The binder covers a patch of a DUF2948 domain-containing protein from Alphaproteobacteria. This surface is built from strands bearing both hydrophobic and polar side chains, bordered by the N-terminal helix and a proline-containing loop near the C-terminus. The binder is a 64-residue minibinder with three helices.

Target sequence: MKNFHHVEQIFTEKKMKNPEKNWKPLKLKAVDDRDLSIFSDCIYQSIFVSSEVHFNKEKKSFSLALERFTWELAEGKDYNLRQVLSILTVNGVKKIDAKNIFFNNLIYNVLSISNVDDNILILLNDKNIINLEVYEWSCFLEDLDKPKWPAVTPSHLRND

Starting binder sequence: MKEQIIKKLEELIKEMEKLNADPEIVKVFKEVAEDYKKNIDGYSIREILRMVREVQFLIEVALQ

Co-folded model of the target and the binder:
């Protein structure tokens, strides 16, 4: 239990200040492995629910709404990270293999996204994978909302 | 759906407890989970999900 000390600060310091003052929303495009590795760093340890995985077969478009850590705001202190709602979009998707994601579990963490041959692989916790079979693909990562402090004071402790 | 996310949060709080987190901190997170259950319509899926991610992060840091 070496690093739980900052949790108490969350509830006593009201870290709900305006974090976006120095923050600019990501709006990134990736078309090769090098770009995609930047995406992978940005979405590392993000969290999503299975119902936020979407595939539009007509448009050949995969999308995933996720809460990502604002790694770009880290100033050497892990507890200063915020979370922000973002959307990951992959275009040029022929086929998706994510059946276990839709039917089994609700919550997943993203470990990485990468391109291997004609596939984009999104690796998740517990050895789960979203596999996108692609051609002439492109990916977008866009922040949709302001960074938020993840903890919410219980309603019985609120003083509003 | 919110119920399943809250269940995950409770599992993670138990993991914090097994890792000998400060009992006062564990108590706070248990109260948060109870509040989510009692006032479920007052919290969005995203709010609850962010709390799950925070507790996961605390556990990950503790295990380093």
């Amino acid at each position: 239990m070496k690093n739980f000390h900052h949790v108490e600060q969350i509830f006593t310091e009201k870290k709900m200040k305006n974090p976006e003052k120095n923050w600019k929303p990501l709006k990134l495009k990736a078309v090769d492995d090098r770009d995609l590795s930047i995406f992978s760093d940005c979405i590392y340890q993000s969290i999503f629910v299975s119902s936020e995985v979407h595939f539009n077969k007509e448009k050949k478009s995969f999308s995933l709404a996720l809460e990502r850590f604002t790694w770009e705001l880290a100033e050497g202190k892990d507890y200063n990270l915020r979370q922000v709602l973002s959307i990951l979009t992959v275009n040029g998707v022929k086929k998706i293999d994510a059946k276990n994601i839709f039917f089994n579990n609700l919550i997943y963490n993203v470990l990485s996204i990468s391109n291997v041959d004609d596939n984009i692989l999104i690796l998740l916790n517990d050895k789960n994978i979203i596999n996108l079979e692609v051609y002439e693909w492109s990916c977008f990562l866009e922040d949709l909302d302001k960074p938020k402090w993840p903890a919410v004071t219980p309603s019985h402790l609120r003083n509003d | 759906m919110k119920e399943q996310i809250i269940k995950k949060l409770e599992e993670l709080i138990k993991e914090m407890e097994k890792l000998n987190a400060d009992p006062e901190i564990v108590k706070v997170f248990k109260e948060v989970a109870e509040d989510y259950k009692k006032n479920i319509d007052g919290y969005s899926i995203r709010e609850i999900l962010r709390m799950v991610r925070e507790v996961q992060f605390l556990i990950e840091v503790a295990l380093q």

All structures and effects on binding described here come from prediction, not from experiment. Each design is made from, and compared with, the baseline, meaning the best design so far. Changes always refer to binder residues.

## Design 1: position 49

What does L49V do in the binder's third helix? It is predicted to impair binding severely. The leucine nestles against target I47, F48, V49 and I107, whereas the valine design cannot be placed reliably on the target. Valine is shorter and less suited to a helix, so it probably fills this hydrophobic patch poorly.

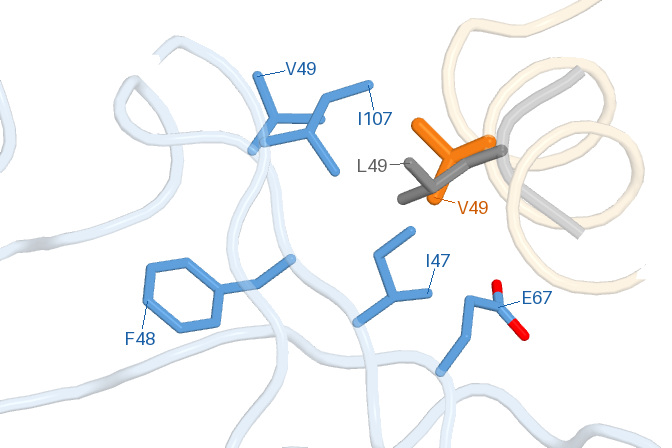
L49V near target I47, F48, V49 and I107, with the old side chain gray, the new one orange and target residues blue. In every panel, a dashed line is a polar contact in that particular model; only those that persist from model to model count as bonds in the text.

## Design 2: position 54

What happens when E54A trims a glutamate from the same helix? Predicted affinity is about the same. The glutamate lies against target I10 and P150, and alanine keeps only the P150 contact. The acid apparently adds little among these nonpolar neighbors. The baseline stays.

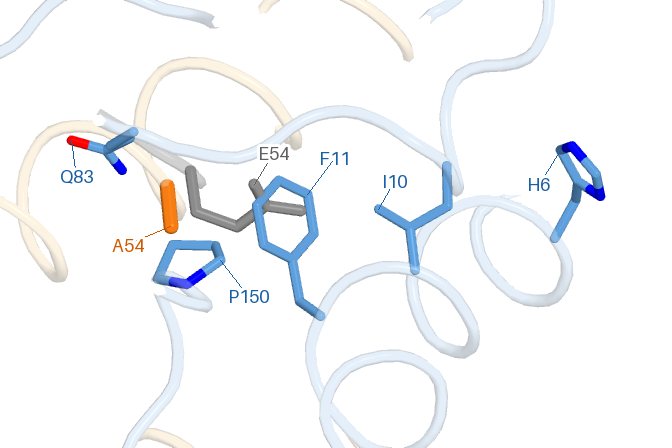
E54A with target I10, F11 and P150.

## Design 3: position 56

How does Q56R fare, also in helix 3? It comes out far behind in the prediction. The glutamine hydrogen-bonds to target N109; with arginine, no dependable binding arrangement emerges. A longer, charged side chain may be unable to replace this pairing of neutral amides.

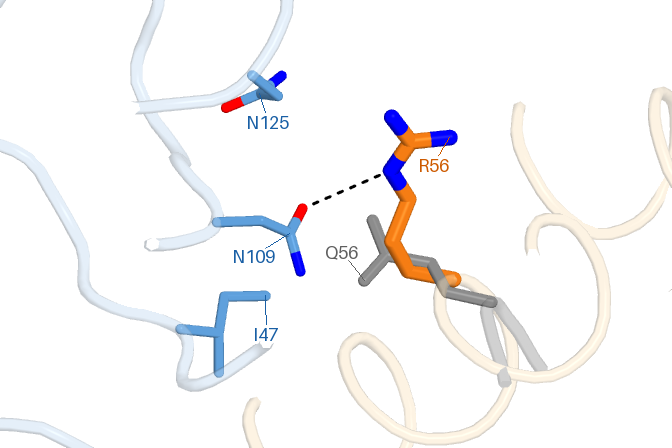
Q56R with target I47, N109 and N125.

## Design 4: position 57

What follows from F57L, which removes a ring from helix 3? The prediction is essentially unchanged, and the baseline stands. Leucine touches target F69 just as phenylalanine does, although binder L58 loses contact with target H6. The F69 contact seems not to require an aromatic partner.

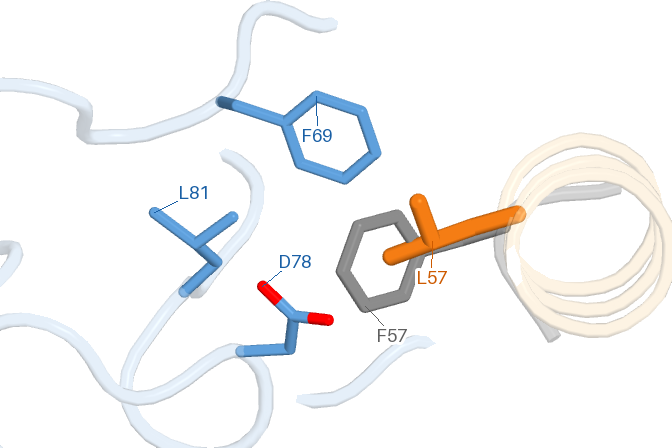
F57L with target F69, D78 and L81.

## Design 5: positions 5, 57 and 60

What do I5V, F57W and E60D do together? They come out level in the prediction and are not kept. Tryptophan reaches beyond target F69 to W71 and D78. In helix 1, valine retains target I107 but loses V49, while the shorter acid at 60 gives up a faint contact with target Q45. Gains and losses may cancel, or all may be minor.

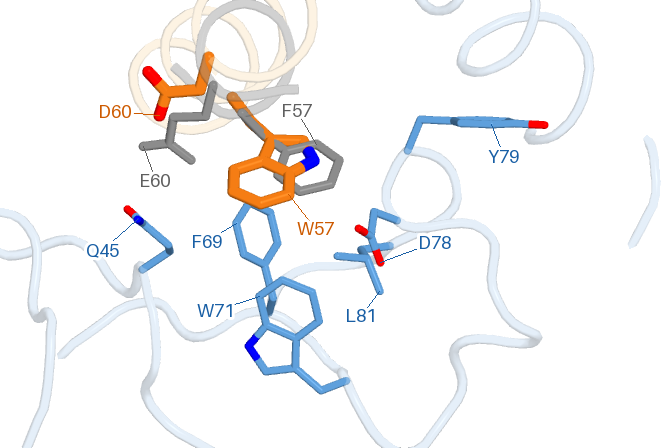
F57W and E60D with target Q45, F69, W71 and D78.

## Design 6: positions 5, 45 and 47

How does the binder respond to I5E, I45V and E47K? Predicted affinity is much lower, and the complex is uncertain. In the baseline, binder I5 rests on target V49 and I107, I45 has no consistent target contact, and E47 grazes target P150 and V152. A charge in the hydrophobic spot at 5 is a plausible cause, but it is not tested alone.

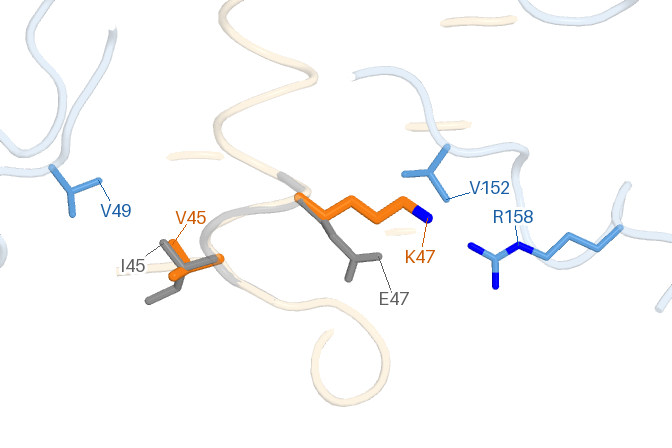
E47K and I45V laid onto the earlier design's pose, with target V49, V152 and R158.

## Design 7: positions 35, 43, 49 and 51

What comes of D35V, Y43Q, L49M and M51F? The set is predicted to impair binding greatly, leaving no trustworthy placement. Valine cannot make the side-chain hydrogen bonds from D35, in helix 2, to target S155, and methionine alters the hydrophobic fit at 49. Binder Y43 only brushes the target's C-terminal loop, where M51 meets A151. Any of these changes could contribute.

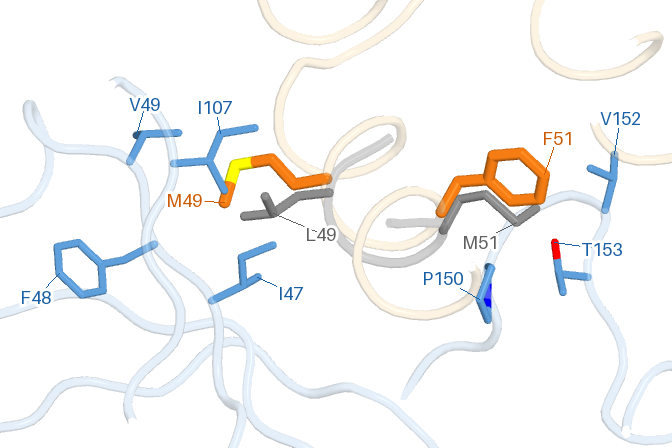
L49M and M51F with target I47, V49, I107 and P150.

## Design 8: position 54

What does E54Y do? Predicted affinity holds roughly steady, so the baseline remains. Tyrosine contacts target I10 and P150, as glutamate does, while binder L58 loses target H6. Together with E54A, this suggests a position that tolerates very different sizes.

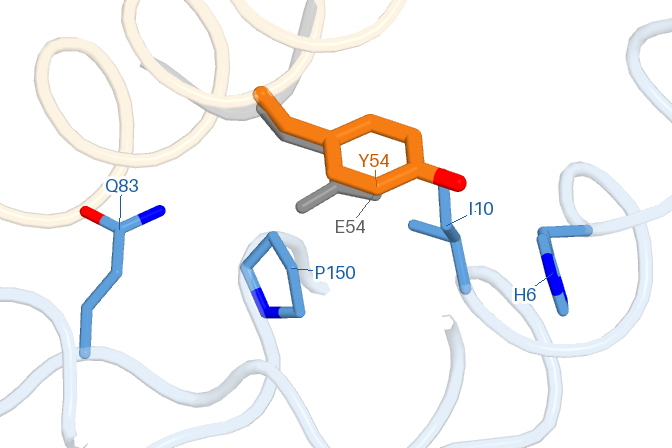
E54Y with target H6, I10 and P150.

## Design 9: positions 16, 28, 54 and 56

Where do M16Y, V28T, E54F and Q56E leave the binder? It comes out behind in the prediction, without a reliable pose. The changes affect the contacts of M16 with target F4, V28 with F11, E54 with I10 and P150, and Q56 with N109. Since Q56R also fares poorly, charge at 56 is one suspect, though the causes cannot be separated.

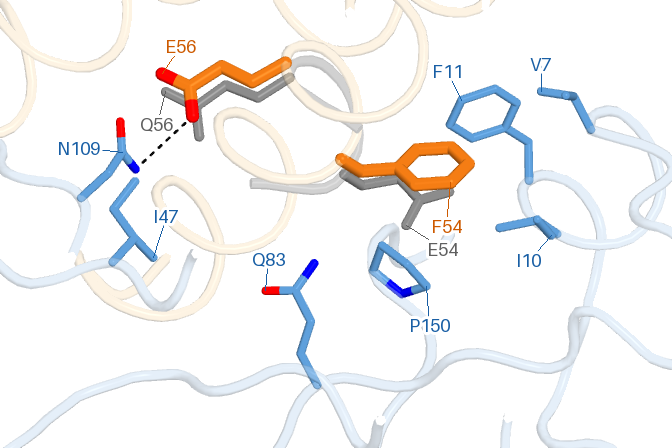
E54F and Q56E with target I10, F11, N109 and P150.

## Design 10: positions 1, 19, 28 and 49

What is the effect of M1L, L19M, V28T and L49V? Predicted affinity is far lower, and the binder's position is unresolved. In the baseline, M1 touches target L106, V28 touches F11, and L19 has no stable target partner. L49V alone gives a similar result, so the other changes evidently do not rescue it.

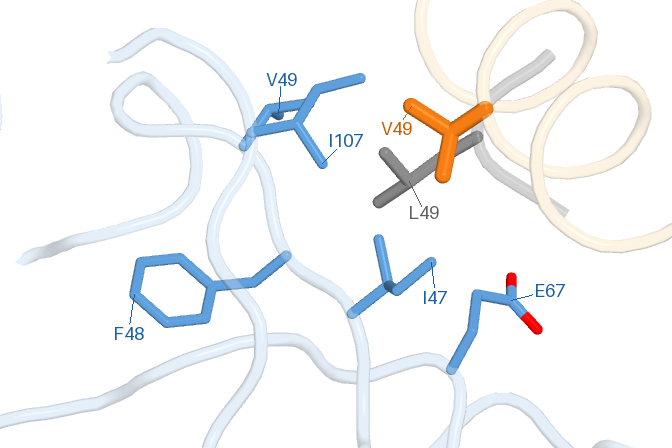
L49V with target I47, F48, V49 and I107.

## Design 11: position 52

What happens with V52G, in the middle of helix 3? It is predicted to impair binding sharply, and no convincing complex forms. Valine sits against target I47. Glycine probably leaves a gap in that hydrophobic contact and may also loosen the helix.

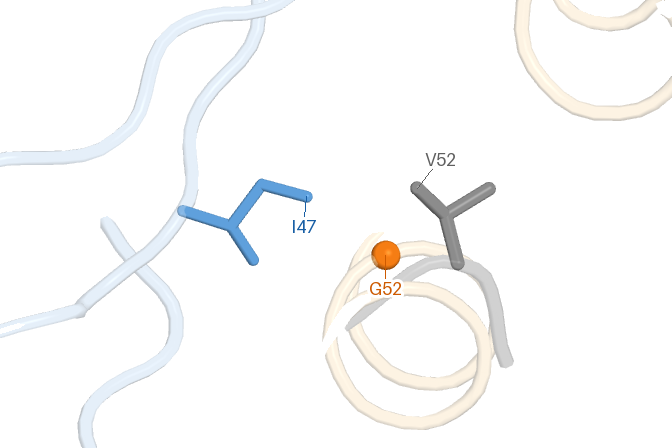
V52G laid onto the earlier design's pose, with target I47.

## Design 12: positions 4, 43, 50 and 57

How do Q4L, Y43R, R50M and F57L perform? They come out well behind in the prediction, with the docking in doubt. Binder R50 forms a salt bridge with target E67, lies along K148 and P150, and hydrogen-bonds to Q83 through a backbone group. Losing the salt bridge is a likely cost, and F57L is neutral alone. However, Q4 beside target L106 and Y43 beside the C-terminal loop change too.

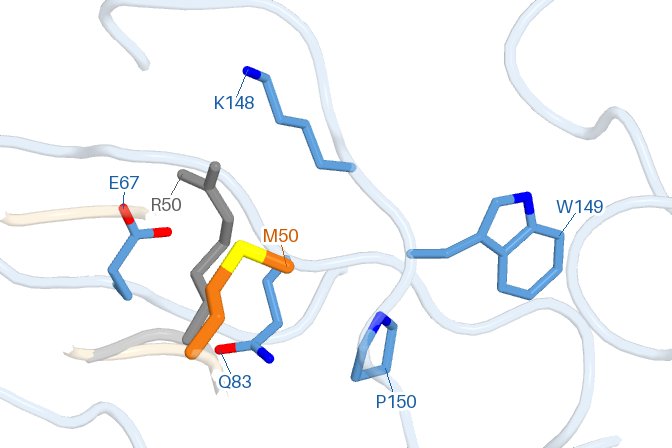
R50M with target E67, Q83, K148 and P150.

## Design 13: positions 54, 57 and 61

What do E54F, F57Y and V61K bring? Predicted affinity is much higher, and this design becomes the baseline. F54 adds target F11 to the I10 and P150 contacts. Y57 keeps target F69, gains L81 and hydrogen-bonds to D78. K61 trades valine's contacts with target N3 for a salt bridge to that same D78.

Hydrophobic filling and polar pairing plausibly work together, though no change is isolated. The gain comes despite binder R50 lying close to the like-charged target K148, and L58 losing target H6.

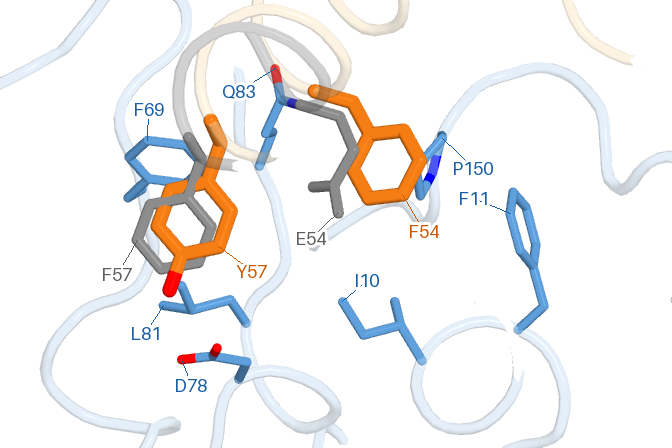
E54F and F57Y with target I10, F11, F69, D78 and P150.

## Design 14: positions 46, 56, 57 and 58

What results from R46Y, Q56E, Y57V and L58F, all in helix 3? Together they are predicted to impair binding heavily, and the modelled pose is unreliable. Tyrosine cannot keep R46's salt bridge to target E52, nor valine Y57's hydrogen bond to D78. Q56's pairing with target N109 and L58's fit against F4 and V7 are also altered, so no single cause stands out.

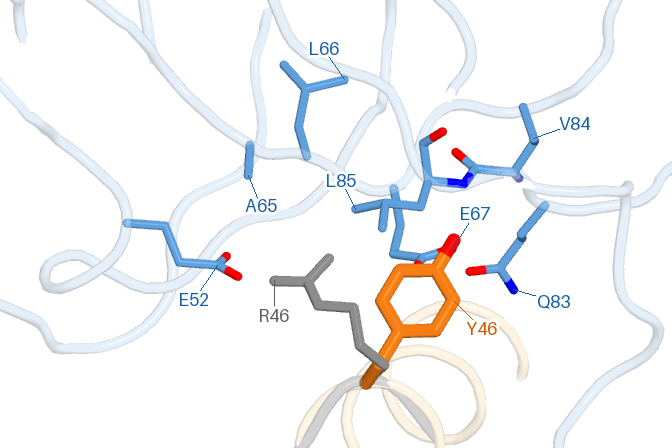
R46Y laid onto the earlier design's pose, with target E52, E67 and L85.

## Design 15: position 53

What does R53G do in the center of helix 3? It is predicted to improve binding and is carried into the baseline. Arginine hydrogen-bonds to target Q45 and leans on I47, F69 and Q83, which glycine only skims. Binder L19 and Y57 gain target K2 and W71, respectively, while I5 loses V49 and F54 loses F11.

These contacts do not readily explain the gain. Perhaps removing a bulky, charged group lets the helix settle more comfortably.

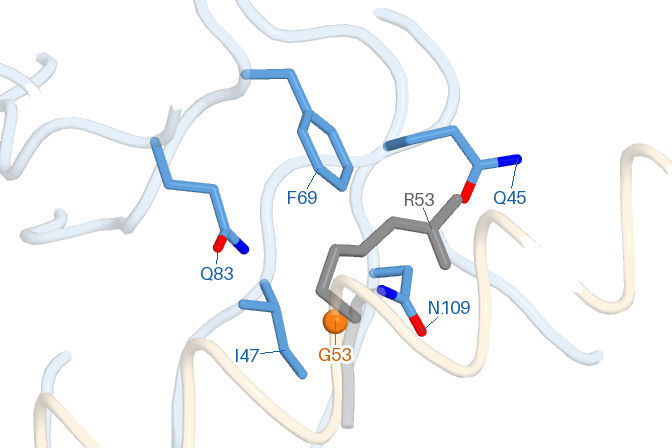
R53G with target Q45, I47, F69 and Q83.

## Design 16: positions 16, 46, 51 and 60

How do M16Y, R46H, M51S and E60S work out? They come out ahead in the prediction and are kept. H46 replaces arginine's salt bridges to target E52 and E67 with hydrogen bonds, still touching L85. S51 exchanges methionine's contact with target A151 for hydrogen bonds to the P150 backbone. Y16 loses target F4, and position 60 still only grazes Q45.

The binder also shifts: V32 meets target A151 and P154, E47 meets V152, and L19 and A21 leave the target's N-terminus. A closer fit to the C-terminal loop may explain the gain, but credit belongs to the set.

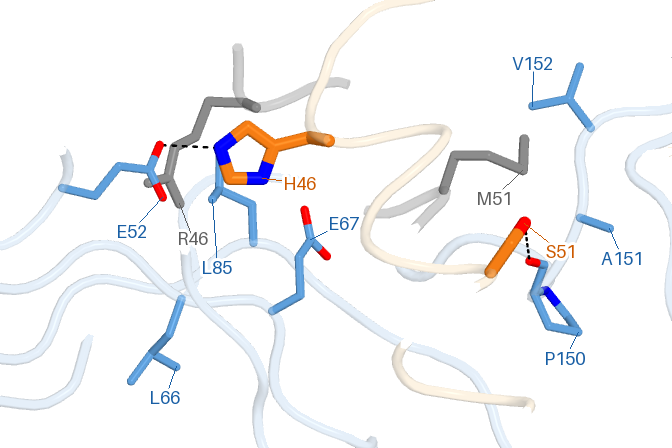
R46H and M51S with target E52, E67, L85 and P150.

## What the target wants

The best design overall is design 16, which carries M16Y, R46H, M51S, R53G, E54F, F57Y, E60S and V61K. Its modelled interface is confident, and its predicted affinity is far higher than that of the starting binder.

Final binder sequence: MKEQIIKKLEELIKEYEKLNADPEIVKVFKEVAEDYKKNIDGYSIHEILRSVGFVQYLISKALQ

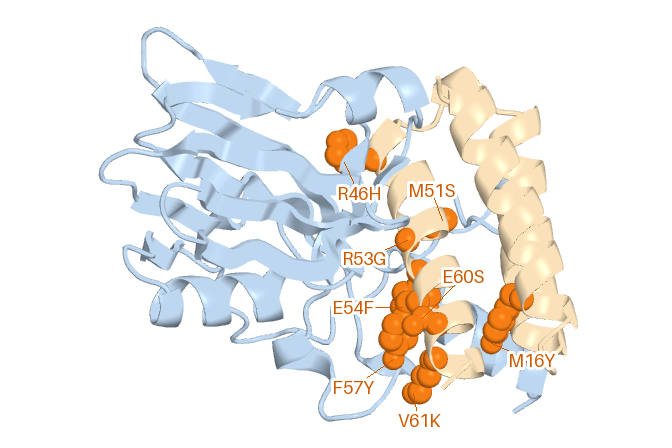
The final complex, with the target pale blue, the binder pale orange and side chains that differ from the start as orange spheres.

The predictions favor an interface carried by helix 3. Its clearest needs are leucine at 49 and a hydrophobic side chain such as valine at 52, both against target I47, and a neutral glutamine at 56 for target N109. At 53, glycine is preferred to arginine.

With support only from combined changes, they also favor phenylalanine at 54 among target F11, F69, L81 and P150, and tyrosine at 57 with lysine at 61 around target D78. The same holds for histidine at 46 facing target E52 and E67, and serine at 51 beside the P150 backbone. Binder R50, paired with target E67, D35, bonded to S155, and I5, against I107, appear worth preserving.

The predictions argue against shortening 49 to valine, glycine at 52 and arginine at 56. Less certainly, they discourage an acid at 5 or 56 and the loss of charge at 35 or 50. Extra bulk at 54 or 57 shows no predicted benefit without partners such as those around D78.